A binder for this site had to cover greasy and aromatic side chains while accommodating the arginines and lysines among them, whose charges are costly to bury without a partner. The target was the N-terminal domain of glutathione S-transferase class-mu 26 kDa isozyme 7 from Fasciola hepatica.

Target sequence: PAKLGYWKIRGLQQPVRLFLEYLGEEYEEHLYGRNDREKWLGDKFNMGLDLPNLPYYIDDKCKLTQSVAIMRYIADKHGMLG

Starting minibinder, 73 residues: DKAKAVNKFLDELEKELNKIYKDDAKKPGGKGSSFMDFFFGSDDPEYPSDDAMKVFEKEADVAEKLFEKLAKS

Here is the predicted structure of the unmutated complex.
């Protein structure tokens, strides 16, 4: 399944979550809470992200950041981007 | 059709998120108070501050409203 990462809030990942559910795609989340700053910093540069940031999205073909870019990629892989 | 509705949703989402970011950046005395400016201006990325949280909540609310429109289409 796809892997999502973000702070433990709705924020900019909320549209990604909703869109994946709309499309029926399974995903796992890694949520970083108020006390998880060091956990995020430890992960940040070790996941293979080109632009390390939150939110992130990882599947077997792509590792992306930036909420709108993630959304367009997901739409494209489902044949809905035109 | 579904792809057309998705494309419209994505266009509206991007537009509204950019508007929120730009409006936050215009606040007096608070230059660079947006999430992007705060993030790039700090060596230690942090869990969102109270002020940043308000922006993220607004962004999430807008995203949910636009998604509701998509889901009904």
């Amino acid at each position: 399944p796809a892997k999502l990462g973000y702070w433990k809030i709705r924020g900019l990942q909320q549209p990604v979550r909703l869109f994946l559910e709309y499309l029926g795609e399974e995903y796992e989340e890694h949520l970083y809470g108020r006390n998880d700053r060091e956990k995020w910093l430890g992960d940040k540069f070790n996941m293979g992200l080109d632009l390390p940031n939150l939110p992130y999205y990882i599947d077997d073909k792509c590792k992306l950041t930036q909420s709108v870019a993630i959304m367009r990629y997901i739409a494209d892989k489902h044949g809905m981007l035109g | 059709d579904k792809a057309k509705a998705v494309n419209k949703f994505l266009d509206e989402l991007e537009k509204e998120l950019n508007k929120i970011y730009k409006d936050d950046a215009k606040k007096p005395g608070g230059k660079g108070s947006s999430f992007m400016d705060f993030f790039f201006g700090s060596d230690d990325p942090e869990y969102p501050s109270d002020d940043a949280m308000k922006v993220f909540e607004k962004e999430a609310d807008v995203a949910e409203k636009l998604f509701e429109k998509l889901a009904k289409s």

Every structure and binding outcome here came from computation, not measurement. Each design made two replacements in the binder's parent sequence, the best found up to that point, and was compared with it.

## Design 1: p.Lys2Leu/p.Phe9His

In the binder's first helix, Lys2 lay against target Tyr22 and Met80, and Phe9 against target Met71. The result was a predicted loss, and the parent sequence stayed. Leu2 kept both contacts, but His9 left Met71 and only grazed target Pro15. A polar ring may have suited this greasy patch poorly.

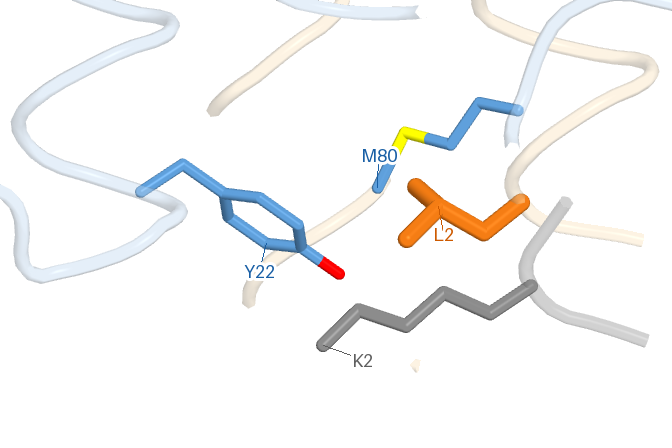
The p.Lys2Leu site beside target Tyr22 and Met80, with the old side chain gray, the new one orange and target residues blue. Here and below, any dashes link polar atoms that lie close in one sampled model; the text follows the consensus of the predictions, so the two can differ.

## Design 2: p.Asn7Gln/p.Phe67Met

Asn7 hydrogen-bonded to the backbone of target Met80 and Gly82 and touched Leu81. Phe67, in the third helix, covered target Leu18 and Tyr22. This pair was expected to enhance affinity and was carried forward. Gln7 gave up only the Gly82 bond, while Met67 added target Phe19. Flexible methionine may have fitted the hydrophobic surface better, though neither replacement was tested alone.

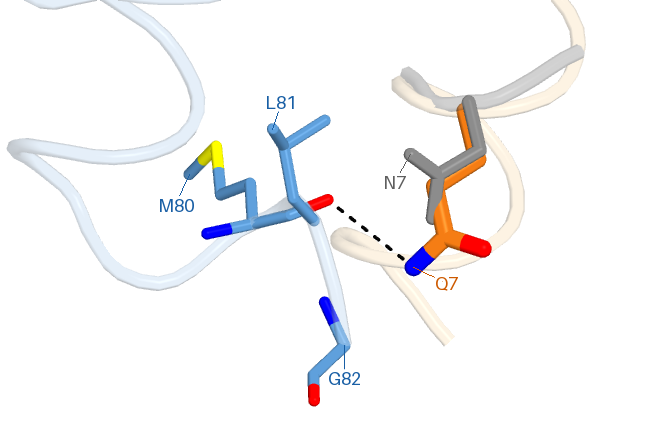
The p.Asn7Gln site with target Met80, Leu81 and Gly82.

## Design 3: p.Glu57Asp/p.Ala71Lys

These third-helix residues were at the margins, Glu57 scarcely reaching target Arg10 and Ala71 scarcely reaching target Tyr22. A predicted gain made this the new parent sequence. Asp57 formed a salt bridge with Arg10, and Lys71 rested on Tyr22. The shorter acid probably placed its charge better, and lysine offered the ring a longer chain.

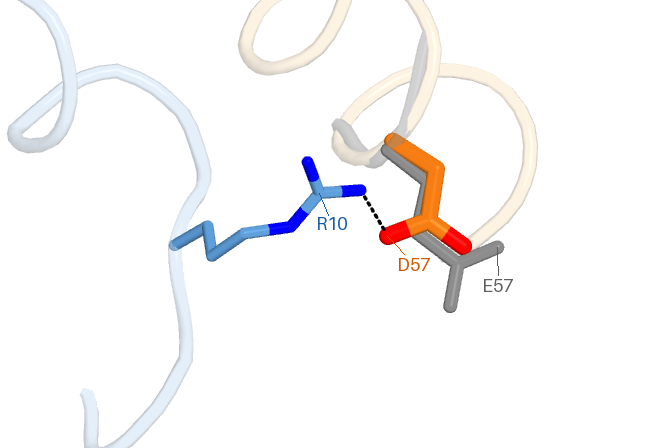
The p.Glu57Asp site with target Arg10.

## Design 4: p.Asp44Ser/p.Tyr47Pro

In the binder's loop, Asp44 paired with target Lys44, and Tyr47 spanned target Trp7, Ile9, Gly33 and Arg34. The design was expected to reduce affinity and was set aside. Ser44 lost the salt bridge, although binder Asp43 took it over. Pro47 retained only Trp7 and Arg34, suggesting that the broad aromatic ring was missed.

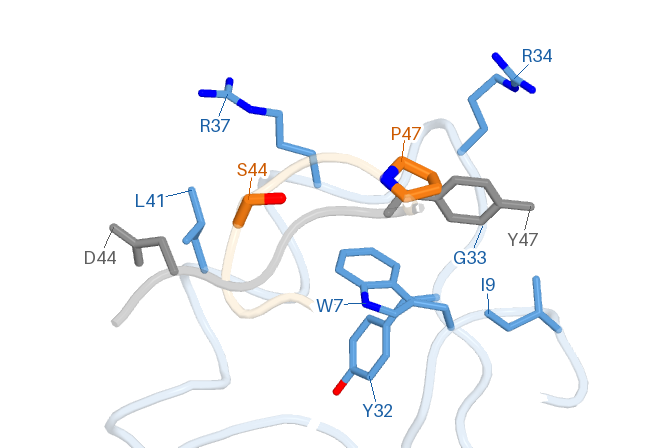
The p.Tyr47Pro and p.Asp44Ser sites amid target residues including Trp7, Ile9, Arg34 and Leu41.

## Design 5: p.Lys2Val/p.Pro45Asp

Lys2 still leaned on target Tyr22 and Met80, while loop residue Pro45 touched target Trp40. Together the replacements gave a predicted gain and entered the parent sequence. Val2 made little contact, but Asp45 engaged target Lys44 by charge, Leu41 by packing and Arg37 through a backbone hydrogen bond. Binder Asp44 also gained contacts with target Trp40 and Asn53, so a better-seated loop was a plausible cause.

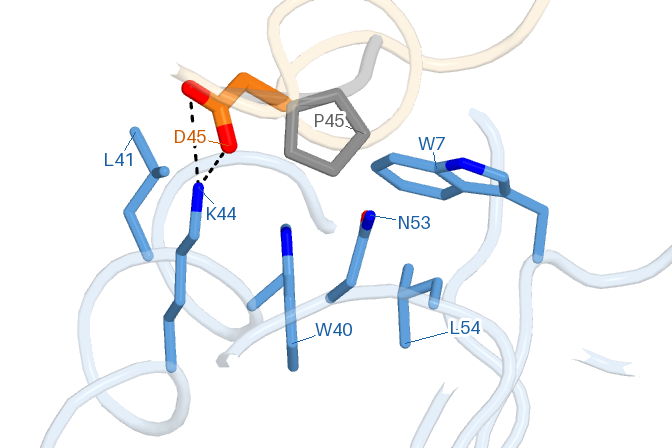
The p.Pro45Asp site, with target Trp40, Leu41 and Lys44 among its neighbors.

## Design 6: p.Tyr47Pro/p.Glu64Asn

Tyr47 covered the patch around target Trp7. Glu64 lay along target Arg10, Gln14 and Leu18, with a salt bridge to the first and a hydrogen bond to the second. A predicted loss followed, leaving the parent sequence unchanged. Pro47 reached target Arg37 but shed Ile9 and Gly33, and neutral Asn64 kept only the Gln14 bond. Either the missing ring or the missing charge could have been responsible.

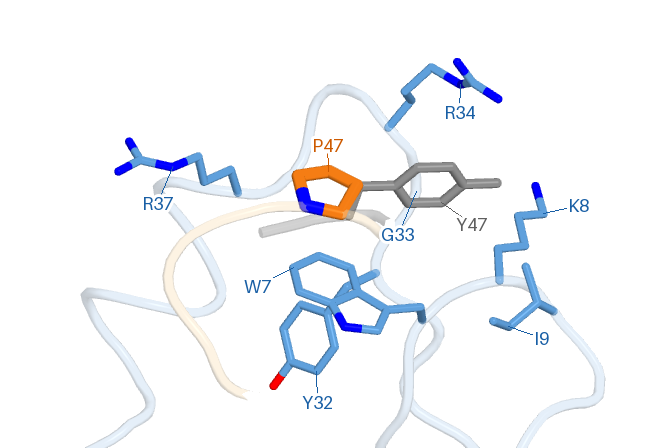
The p.Tyr47Pro site with target residues including Trp7, Ile9, Gly33 and Arg34.

## Design 7: p.Tyr47Pro/p.Asp57Glu

Here the replacements removed Tyr47 from the target's Trp7 patch and Asp57 from its pairing with target Arg10. Affinity was expected to fall, so neither was kept. Pro47 again missed target Ile9 and Gly33, and Glu57 hardly met Arg10. Keeping the charge was apparently not enough to keep that salt bridge.

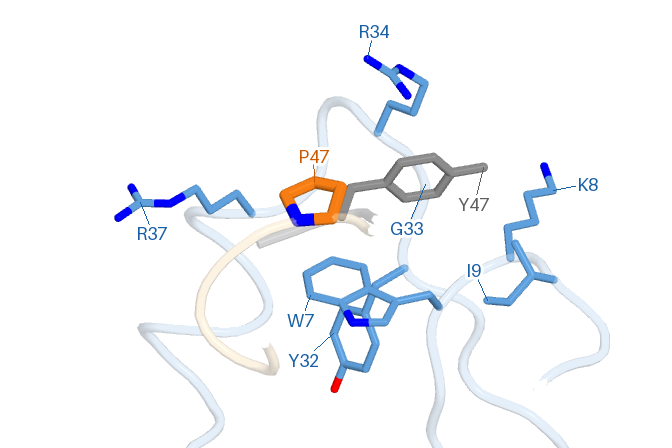
The p.Tyr47Pro site near target Trp7, Ile9, Arg34 and Arg37.

## Design 8: p.Asp45Asn/p.Tyr47Arg

Asp45 held target Arg37, Leu41 and Lys44, while Tyr47 bridged target Trp7, Ile9, Gly33 and Arg34. The pair was dropped after a predicted loss. Asn45 had no lasting contact, Arg47 merely brushed Arg34, and neighboring loop contacts disappeared. Making the loop more positive probably worked against it on this basic surface.

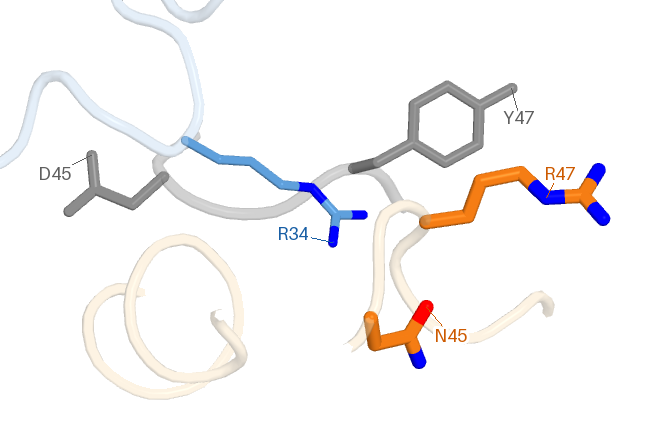
The p.Tyr47Arg and p.Asp45Asn sites with target Arg34, the old binder superposed on the new pose.

## Design 9: p.Glu46Arg/p.Glu64Lys

Both glutamates formed salt bridges, Glu46 with target Arg37 and Glu64 with target Arg10. Reversing their charges was expected to reduce affinity, and the parent sequence stood. Arg46 sat against the like-charged Arg37, while Lys64 abandoned Arg10 and Gln14 and only skimmed target Leu18. Repulsion in place of attraction was the likely reason.

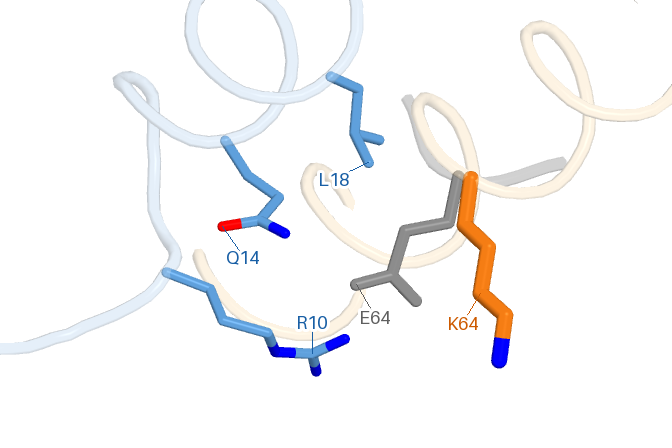
The p.Glu64Lys site with target Arg10, Gln14 and Leu18.

## Design 10: p.Asp43Pro/p.Tyr47Glu

Asp43 made only glancing contact with target Trp7, on which Tyr47 rested fully. This design brought a predicted loss and went no further. Pro43 found no stable partner. Glu47 gained a salt bridge to target Arg34 but lost Trp7, Ile9 and Gly33, suggesting that a complementary charge was a poor exchange for aromatic packing.

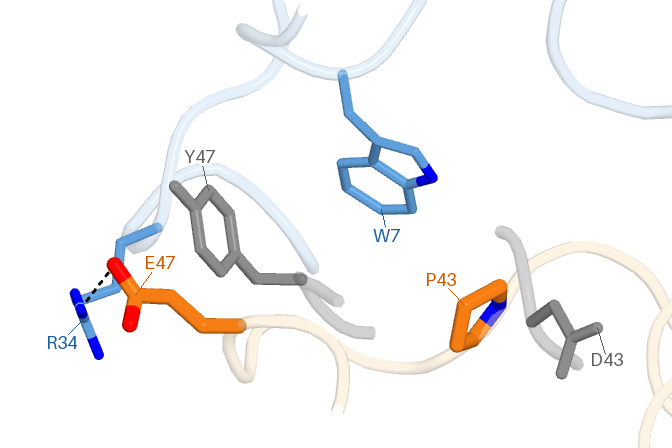
The p.Tyr47Glu and p.Asp43Pro sites with target Trp7 and Arg34, the old binder overlaid on the new pose.

## Design 11: p.Pro48Leu/p.Ala60Lys

Pro48 nestled against target Trp7 and Ile9, and Ala60 against target Arg10, Gly11 and Gln14. The larger side chains were expected to reduce affinity and were not adopted. The binder took a different pose, with Leu48 just reaching target Leu31 and Lys60 on target Glu21. Lysine may have been too long and too positive for the space beside Arg10, though losing proline could also have unsettled the loop.

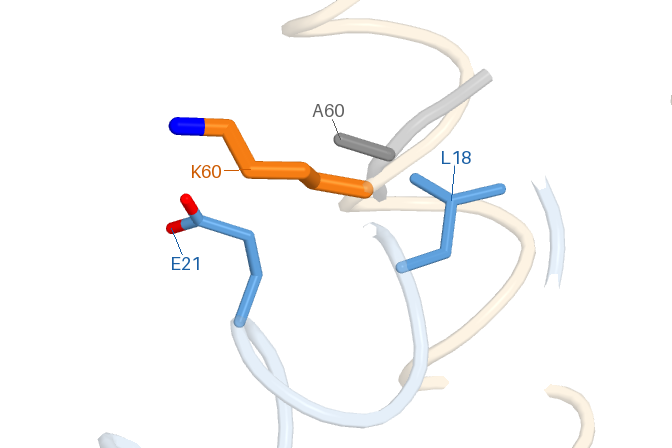
The p.Ala60Lys site with target Leu18 and Glu21, the old binder superposed on the new pose.

## Design 12: p.Asp45Asn/p.Glu64Asp

Asp45 paired with target Lys44, and Glu64 with target Arg10. Predicted affinity was essentially unchanged, and the parent sequence was retained. Asn45 kept only its backbone bond to target Arg37, so the charge at 45 seemed dispensable here. Asp64 packed less but preserved the Arg10 salt bridge and the hydrogen bond to target Gln14, perhaps the contacts that mattered most.

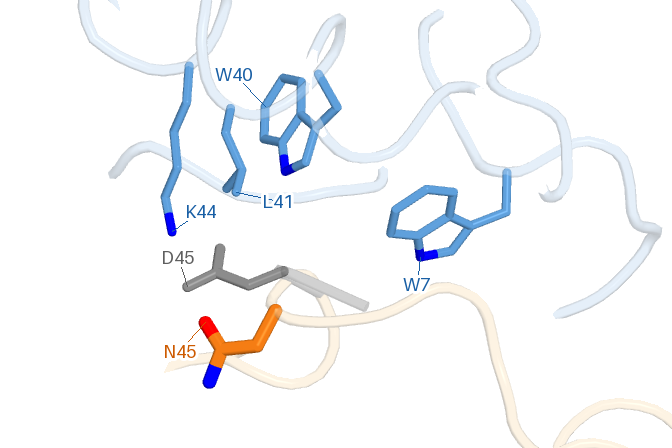
The p.Asp45Asn site with target Trp7, Trp40, Leu41 and Lys44.

## Design 13: p.Ala3Val/p.Asp57Phe

Ala3 touched target Met80, and Asp57 bridged to target Arg10. A predicted loss ruled this pair out. Val3 stayed on Met80, whereas Phe57 barely met Arg10. As with glutamate at 57, the vanished salt bridge was a likely contributor.

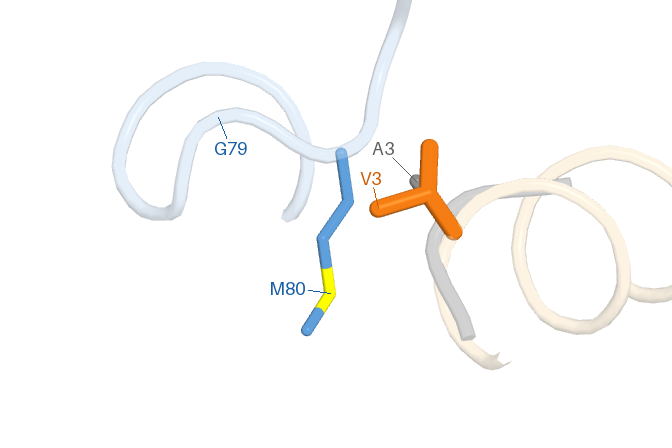
The p.Ala3Val site with target Gly79 and Met80.

## Design 14: p.Asp44Ile/p.Leu70Phe

Asp44 hydrogen-bonded to target Trp40 and Asn53 and touched Leu54, while Leu70 lay on target Tyr22. The replacements were expected to reduce affinity and were discarded. Ile44 kept only packing on Asn53. Phe70 remained on Tyr22, but the first helix lost contacts with target Phe19 and Met80. Missing hydrogen bonds or crowding by the new ring could have explained this.

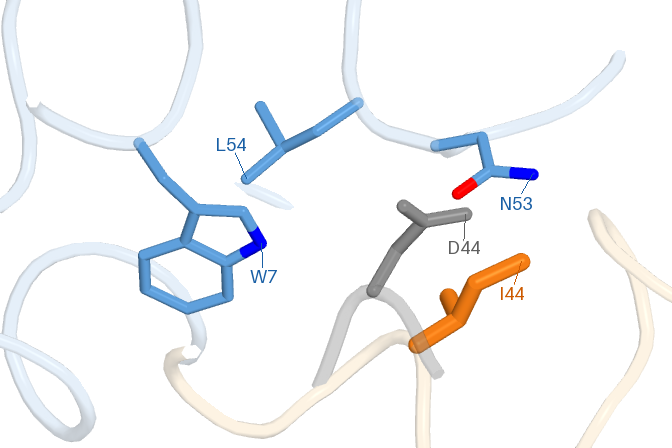
The p.Asp44Ile site with target Trp7, Asn53 and Leu54.

## Design 15: p.Phe56Ala/p.Asp61Glu

Phe56 covered target Ile9, Gly11 and Leu12, and Asp61 paired with target Arg10. There was no clear predicted gain or loss, so the parent sequence remained. Both Ala56 and Glu61 were left with only faint contacts. The structure did not explain why this cost so little.

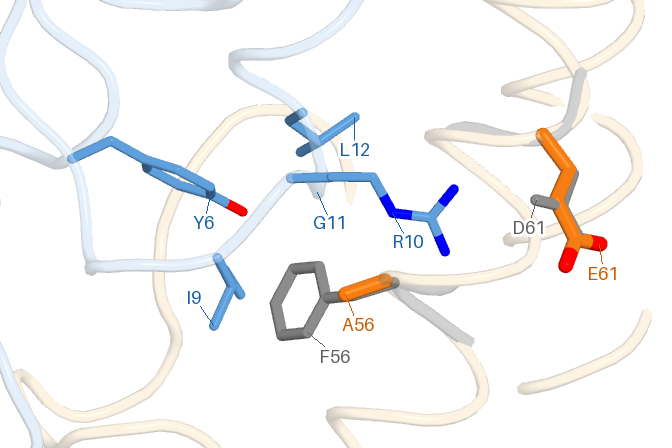
The p.Phe56Ala and p.Asp61Glu sites with target residues including Ile9, Arg10, Gly11 and Leu12.

## Design 16: p.Glu14Leu/p.Pro48Glu

Glu14, in the first helix, touched target Val68 and paired with Arg72, while Pro48 sat on target Trp7 and Ile9. The outcome was a predicted loss, and neither replacement was kept. Leu14 only grazed Val68, Glu48 had no steady contact, and binder Asp11 also lost its bridge to Arg72. Each replacement seemed to mismatch its surroundings, one removing a charge beside arginine and the other adding one to a nonpolar patch.

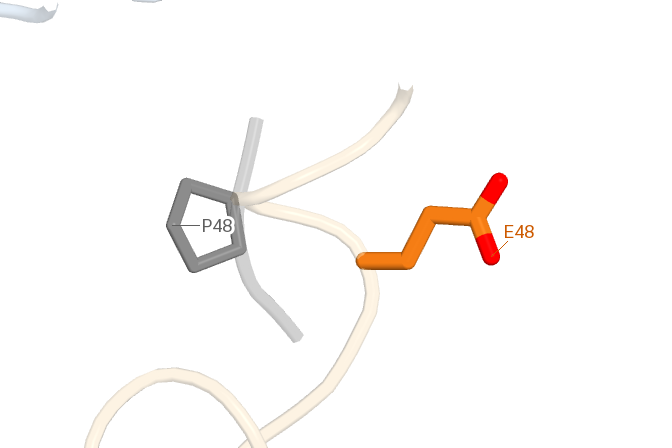
The p.Pro48Glu site, the old binder overlaid on the new pose, with no target residue near enough to draw.

## What the predictions favor

The best sequence was design 5, carrying p.Lys2Val/p.Asn7Gln/p.Pro45Asp/p.Glu57Asp/p.Phe67Met/p.Ala71Lys. It showed a large predicted gain over the start, with a confidently modelled interface.

Final sequence: DVAKAVQKFLDELEKELNKIYKDDAKKPGGKGSSFMDFFFGSDDDEYPSDDAMKVFDKEADVAEKLMEKLKKS

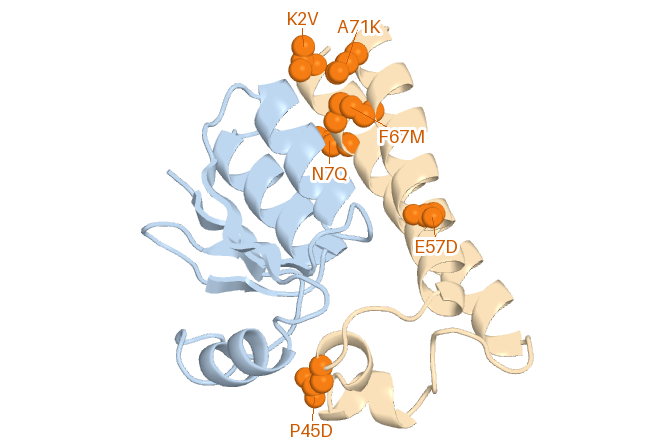
The final complex, with the target pale blue, the binder pale orange and side chains that differ from the start as orange spheres.

Because replacements came in pairs, single-position lessons remained inferences. The predictions favored nonpolar packing by binder Val6, Phe9, Leu10, Leu13 and Met67 across the target's Pro15, Leu18, Phe19, Tyr22, Met71 and Met80. In the loop, they favored aromatic Tyr47 and compact Pro48 over target Trp7 and Ile9, with Asp44 supplying hydrogen bonds.

They also favored acids facing the target's arginines: binder Asp11 and Glu14 for Arg72, Glu46 for Arg37, and Asp57 plus either acid at 64 for Arg10. Binder positions 45, 56 and 61 appeared more forgiving. The changes to avoid, by these predictions, were adding positive charge near those arginines, enlarging Ala60, and exchanging Tyr47 for proline or a charged side chain.